Side-chain requirements of a minibinder directed at a flagellar biosynthesis protein

The target was a flagellar biosynthesis protein from Eubacteriales.

Target sequence, possibly a single domain of the protein: MTKIGADFETLLKEQLDKNSGIDKNGGLQFSKHAKERVAQRGIELTPKLMTDLNNAVDKASKKGAKDIVVFDMLNAFIVNVPNKTVVTTMSGNEMRDNVFTNIDAAVIL

Starting minibinder sequence: SLLEEIEKDADEAYEAIEKGESLKEAVKKLLEKLFKLIYSIKDVVEVYWILGAVFEKKFKKNPEEFEKFFEEMKETAREKFEKKYLLNN

Backbone model:
Amino acid sequence: MTKIGADFETLLKEQLDKNSGIDKNGGLQFSKHAKERVAQRGIELTPKLMTDLNNAVDKASKKGAKDIVVFDMLNAFIVNVPNKTVVTTMSGNEMRDNVFTNIDAAVIL
Amino acid sequence: SLLEEIEKDADEAYEAIEKGESLKEAVKKLLEKLFKLIYSIKDVVEVYWILGAVFEKKFKKNPEEFEKFFEEMKETAREKFEKKYLLNN
């Protein structure tokens, strides 16, 4: 139901316009929306998860990717690589209802 | 339906594991069948999640076995889909 390409760009703009005090860990930050989704889903942002996300972003950056999905069995993290920002997180049900037309690559955690 | 096809193939893989097939072979055969259903990055993620949910239920009473299954699935998915859909980790 959601217009994925337009919705993603809208979410990105909204997050870039918001508080720059979003947490940074190795340069990777979570938008306000992504933090809300993390809390809503009960996702623990462990040091290992943050390391894995940063590694995925670094690899994607070296290959010139703009937007990637980083996922495990339960969750997906949508990352804007140039801004080093996790834009949102989602589950399998939410992924099924969304089509990502601008995702350049995927990384399995 | 797509979900029904995935569940059928998952049932077959689970039965093979219970009959003594190695985890590696069962997962390899499973993903080879499901590869035909994959046309995009979204499909890879969606199939991966459906399999996770299905097998979590199947291994509900044995979380160590689920963990081993999931590690094997991760390794096999990386090998199978890397050329087309995944960044090398």

All structures and binding effects described here were computed rather than measured, and however plausible, they remain predictions.

The first variant, K42→F in helix 3 of the binder, scored far below the starting design. The lysine had rested against M95 and R96 in a target helix, whereas the phenylalanine variant could not be placed reliably on the target. A rigid aromatic ring may be a poor substitute for a flexible, charged chain here, but there were no dependable new contacts to support an explanation. The starting design remained the parent sequence, the best design so far and the basis for the next variant.

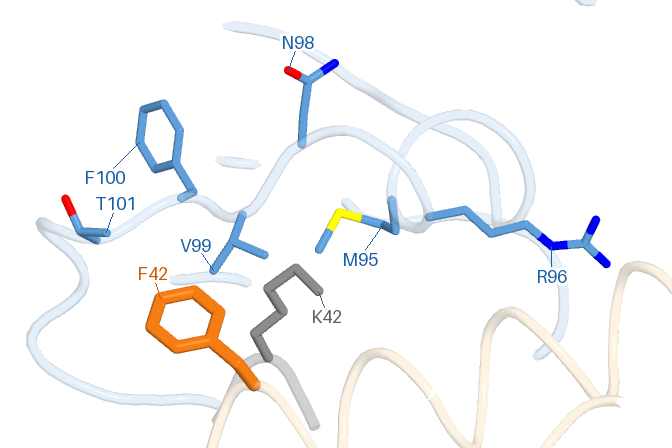
K42→F near target M95, R96 and F100, with the old side chain in gray, the new one in orange and target residues in blue. Only one of the repeated predictions is pictured each time, with dashes for its possible hydrogen bonds; the text counts only contacts that most of the models share.

W49→M, further along helix 3, scored far above the parent sequence. The tryptophan had hydrogen-bonded to the backbone of target D72 and M73 and lain across target residues M73 to A76, M90 to G92, and M95. Methionine gave up the hydrogen bonds but kept target N75, A76, S91, G92 and M95, and also reached target F71. Nearby contacts shifted as well: binder I41 traded target I103 for A106, binder F66 moved from target M73 to L74, binder F69 met target M73, and binder K42 left target M95. A slimmer, more pliable hydrophobic chain probably let the two surfaces settle together more comfortably. The mutation was carried forward.

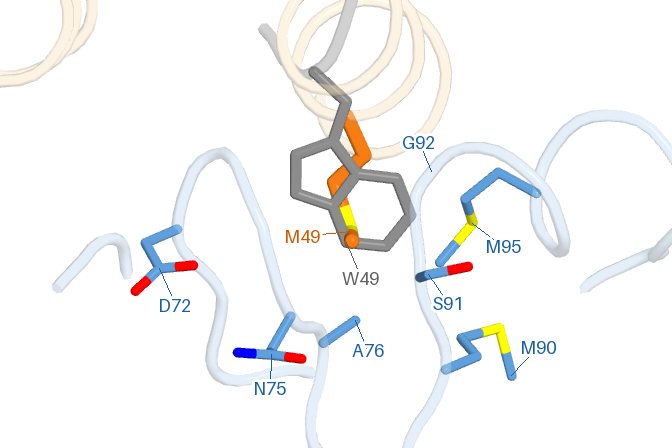
W49→M among target D72, N75, A76, M90, S91, G92 and M95.

The double variant L3→F/L86→F scored below the new parent sequence. In helix 1, F3 leaned on target R96, which leucine had only grazed, while F86 in the binder's C-terminal loop retained the leucine's partners, target F71, A106 and I108. Binder M49 and I50 gained contacts, but binder Y48 lost target F71, D72 and I108. The larger ring at position 86 may have displaced Y48 from their shared patch, although the two mutations were not tested separately.

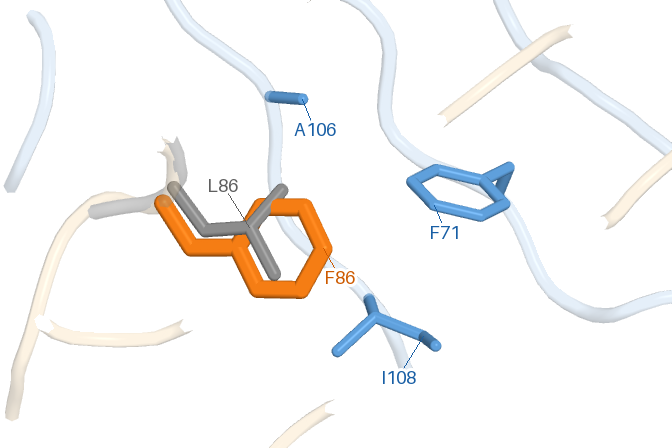
L86→F beside target F71, A106 and I108.

With K42→N, the design scored far below the parent sequence. In this background the lysine lay against target F100, and asparagine preserved that contact while adding a hydrogen bond to the F100 backbone. Elsewhere, binder V45 lost target F100 and binder F70 lost target L74. The new polar bond apparently did not compensate for the lost lysine and hydrophobic contacts, though these changes hardly account for so large a drop.

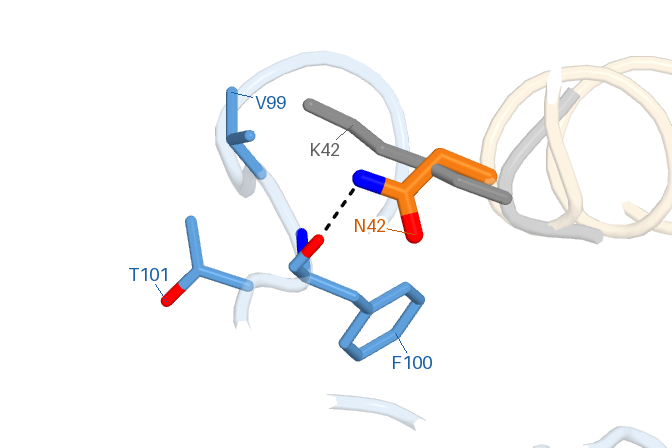
K42→N next to target V99, F100 and T101.

L3→E scored below the parent sequence. Glutamate turned a glancing contact with target R96 into a salt bridge, but in helix 4 binder F66 and F70 both lost target L74, and binder K74 lost target L109. Charge pairs exposed to water often contribute little, and this one may have been outweighed by the poorer packing.

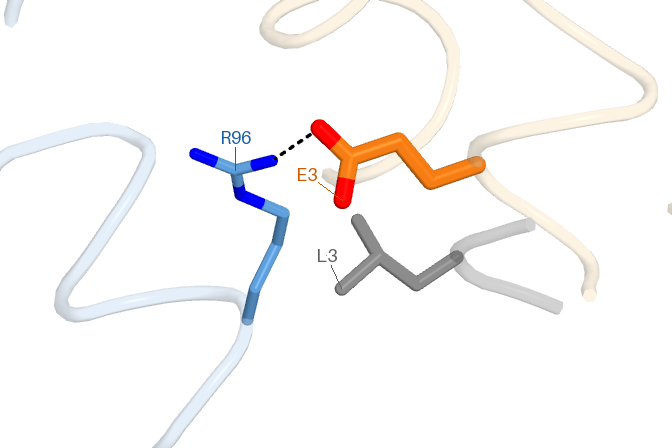
L3→E with target R96.

The I41→N variant scored far below the parent sequence. Isoleucine in helix 3 had covered A105 and A106 on a target strand, whereas asparagine found no lasting partner. The hydrogen bond from binder R78 to the backbone of target I108 also disappeared. Alanine side chains offer an amide nothing to bond with, which suggests that this patch needs a nonpolar cover.

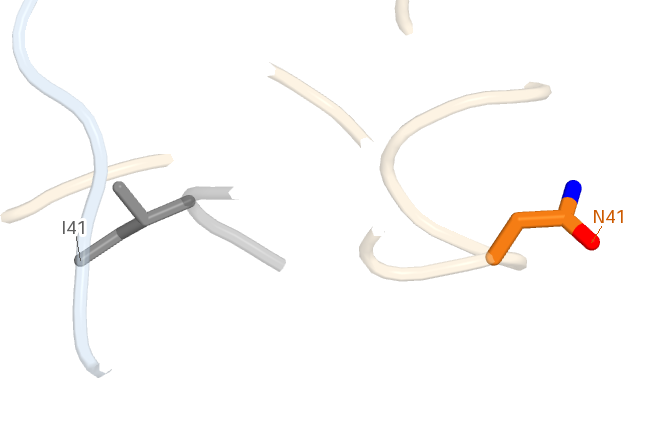
I41→N, with the old binder superimposed on the new pose and no target residue near enough to draw.

K42→V gave a design that scored below the parent sequence. Valine touched target F100 as lysine had. Binder M49 gained target L74 and binder K74 bonded to the backbone of target L109, but binder V45, Y48 and F66 lost target F100, D72 and L74, respectively. As with asparagine, keeping the F100 contact did not seem sufficient to replace lysine.

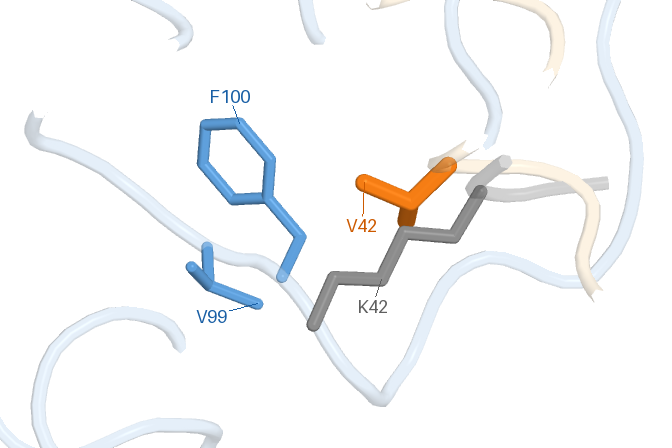
K42→V beside target V99 and F100.

L86→Y scored far below the parent sequence. Leucine had nestled among target F71, A106 and I108, and tyrosine made no persistent contact in its place. The adjacent binder L87 lost its main-chain hydrogen bond to target A106, and binder I41 and F70 lost target A106 and L74, respectively, although binder E46 gained target R96. The long, hydroxyl-tipped ring probably fitted this hydrophobic patch badly and loosened the loop from the target strand.

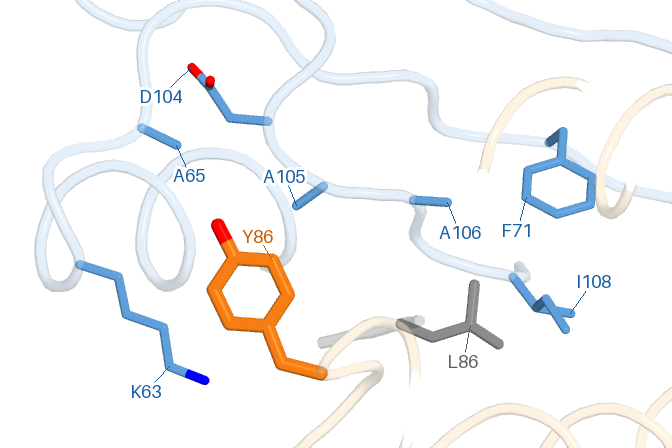
L86→Y with surrounding target residues, including K63, F71, A105, A106 and I108.

I50→V scored about level with the parent sequence and was not retained. The isoleucine, in helix 3, had contacted target R96, while the shorter valine only skimmed target G92 and R96. That contact therefore seemed to contribute little.

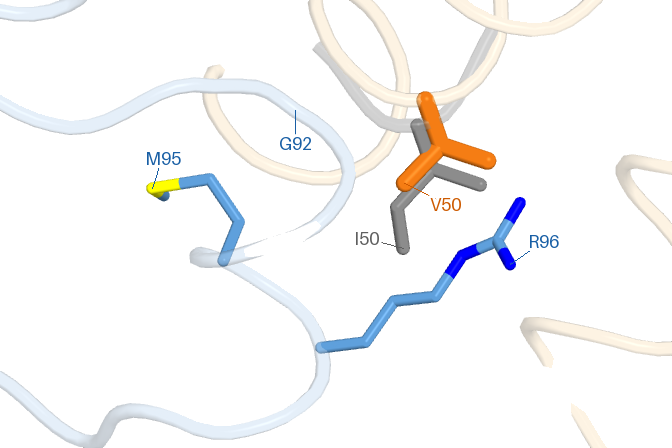
I50→V near target G92, M95 and R96.

The combination L3→E/F70→A scored above the parent sequence. Where leucine had scarcely reached target R96, E3 lay along it and formed a salt bridge. In helix 4, F70 had spanned target D72, M73 and L74, of which alanine kept only M73, and binder K74 gained target I108. Because L3→E alone had scored below the same parent, the improvement appeared to depend on F70→A, either by itself or together with the glutamate. Removing the ring may have allowed helix 4 to sit differently against the target. Both mutations were carried forward, joining M49 in the parent sequence.

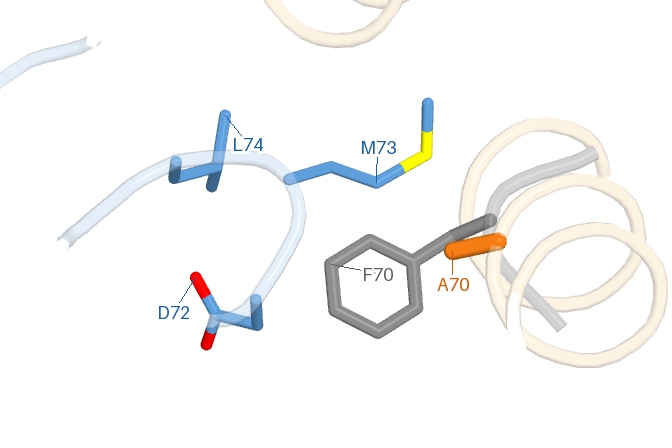
F70→A facing target D72, M73 and L74.

Introduced into this background, K42→P scored below the parent sequence. Lysine now made only marginal contact with target F100, whereas proline pressed against it, and binder N89 gained a hydrogen bond to target K59. These additions do not explain the decline. Proline can disturb a helix, and since phenylalanine, asparagine and valine also favor helices less than lysine does, helix stability or the loss of positive charge could underlie all four results.

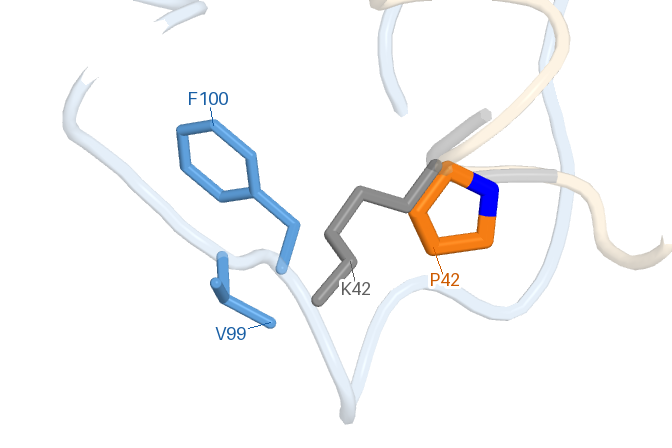
K42→P alongside target V99 and F100.

E46→F scored roughly the same as the parent sequence, which was kept. The glutamate in helix 3 had only brushed target R96. Phenylalanine settled against target M95, and binder E7 formed a salt bridge with target R96. Both interactions were chemically reasonable, yet they brought no clear gain in predicted binding.

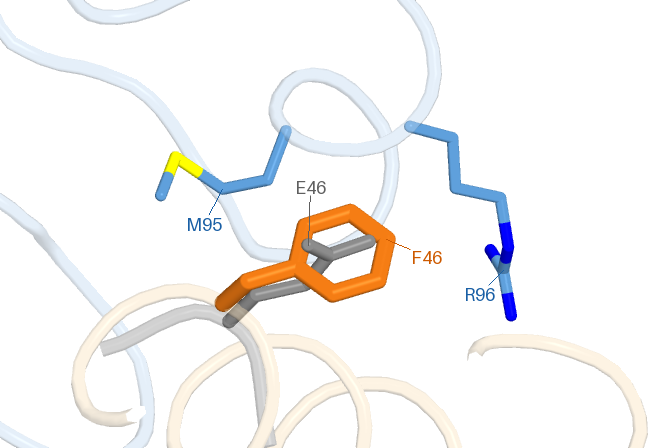
E46→F near target M95 and R96.

The L87→I variant scored on a par with the parent sequence and was set aside. Like leucine, isoleucine at this loop position fitted between target K59, A60 and K63 on a helix and target A105 and V107 on a strand, with the main-chain hydrogen bond to target A106 intact. Binder L86 lost target F71 at no evident cost. The site appeared to accept either branched aliphatic shape.

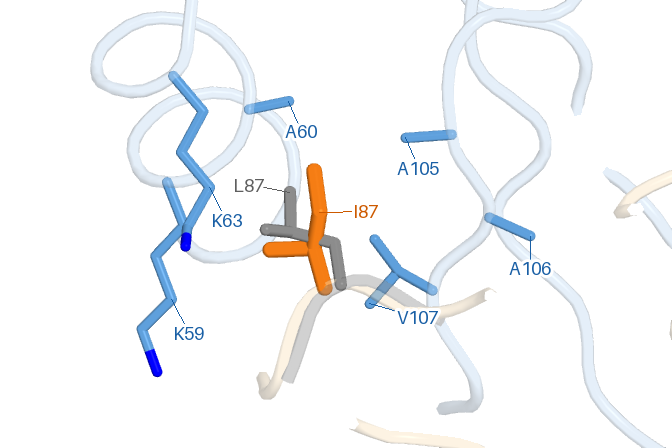
L87→I among target K59, A60, K63, A105, A106 and V107.

K29→R/R78→I scored neither clearly above nor clearly below the parent sequence, and neither mutation was adopted. Position 29, in helix 2, did not engage the target with either residue. In helix 4, isoleucine could not reproduce the arginine's hydrogen bond to the backbone of target I108 and only grazed that residue. Binder N88, however, bonded to the same backbone and contacted target V107 and I108, while binder L87 lost V107. The asparagine may thus have stood in for the arginine.

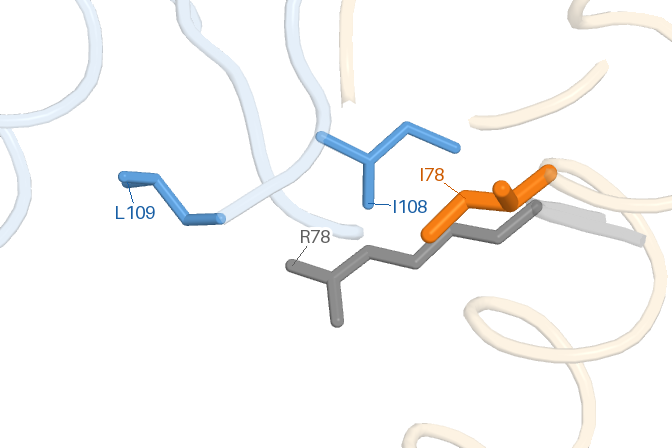
R78→I beside target I108 and L109.

A13→L, in helix 1, scored below the parent sequence. Neither residue made sustained contact with the target, and the only interface change, a new hydrogen bond from binder N88 to the backbone of target I108, does not explain the result. The larger side chain might have disturbed the packing of the binder's own helices.

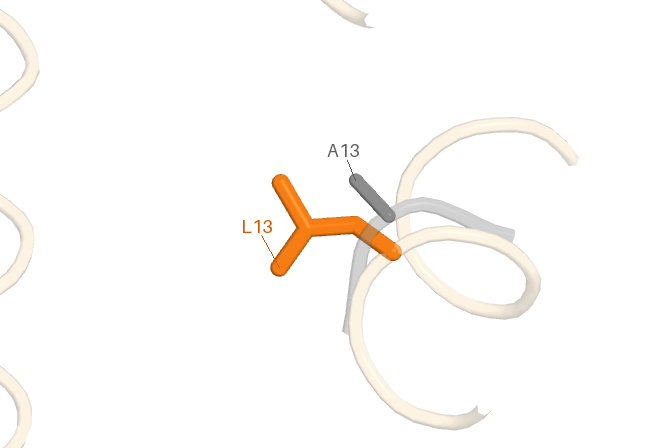
A13→L, with no target residue close enough to be shown.

For E56→L/A70→W, the score was essentially unchanged, and the parent sequence stood. E56 in helix 3 had touched target L74, which leucine did not, while tryptophan contacted target M73 as alanine had. Binder I41 gained target I103, binder K42 bonded to the backbone of target N98, and binder M49 exchanged target F71, S91 and G92 for target M73. The two mutations may have offset each other. Even so, the tolerance of tryptophan cautioned against concluding that position 70 must be small.

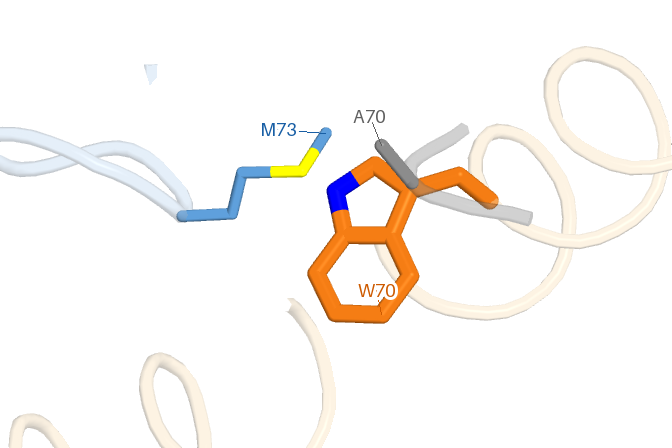
A70→W against target M73.

R78→M scored about even with the parent sequence and was not carried forward. Methionine lost the hydrogen bond to the backbone of target I108 and held no stable contact of its own. Binder N88 again took up that bond and lay against target V107 and I108, supporting the inference that the C-terminal loop could compensate for the arginine.

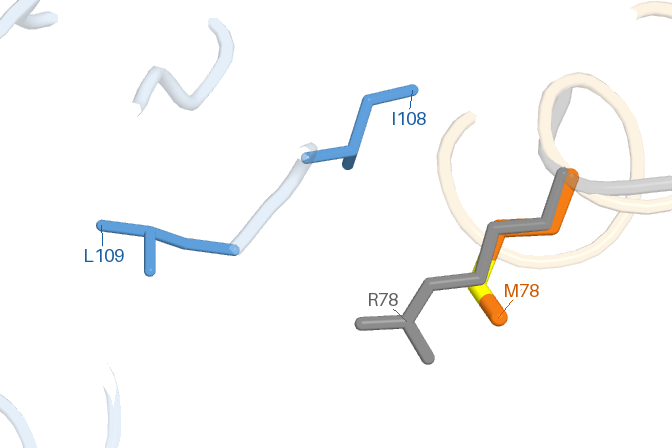
R78→M near target I108 and L109.

L86→Y, repeated in the background containing E3 and A70, scored below the parent sequence. In place of the leucine's contacts with target F71, A106 and I108, tyrosine merely brushed A106. Binder L87 gained contact with target A106 but withdrew from target K59, A60 and K63. The penalty was smaller than before, but in both backgrounds tyrosine seemed to unsettle its neighbor as well as vacating its own site.

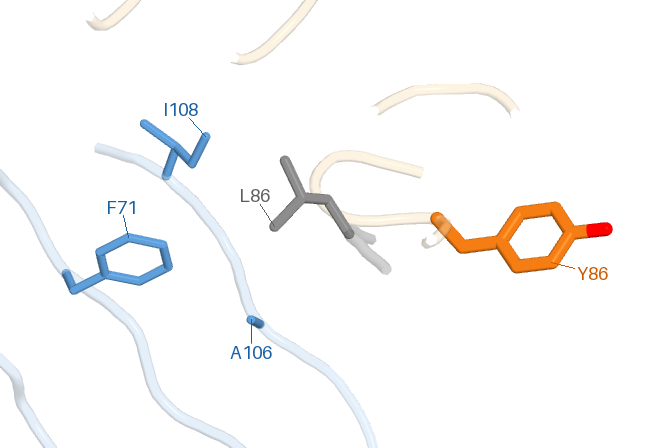
L86→Y beside target F71, A106 and I108.

The best design overall was L3→E/W49→M/F70→A, which scored far above the starting design and had a confidently predicted interface.

Its sequence was: SLEEEIEKDADEAYEAIEKGESLKEAVKKLLEKLFKLIYSIKDVVEVYMILGAVFEKKFKKNPEEFEKFAEEMKETAREKFEKKYLLNN

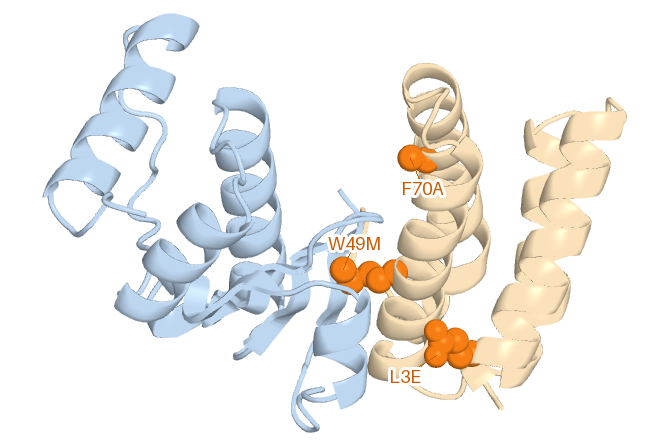
The whole final complex, with the target in pale blue, the binder in pale orange and the side chains that differ from the start as orange spheres.

Taken together, the predictions favored a largely hydrophobic interface built from helices 3 and 4 and the C-terminal loop. On helix 3, they preferred nonpolar I41 over target A105, and flexible methionine rather than tryptophan at position 49, against target F71, N75, A76, S91 and G92. Binder V45 and Y48 also met target F71, while binder F66, F69, A70 and the binder's own M73 gathered around target M73; of these, only position 70 was varied. In the loop, the predictions favored leucine at position 86 for target F71, A106 and I108, and leucine or isoleucine at position 87, with its backbone bonded to target A106. Lysine was preferred at position 42 despite its sparse contacts, and glutamate at position 3, paired with target R96, was favored only in company with F70→A.

Binder positions 46, 50 and 78 tolerated the substitutions tried. The predictions argued against asparagine at position 41, tyrosine at position 86, leucine at position 13 and every tested replacement of K42. More generally, an added hydrogen bond or salt bridge was no guarantee of better predicted binding, particularly when hydrophobic contacts were lost elsewhere.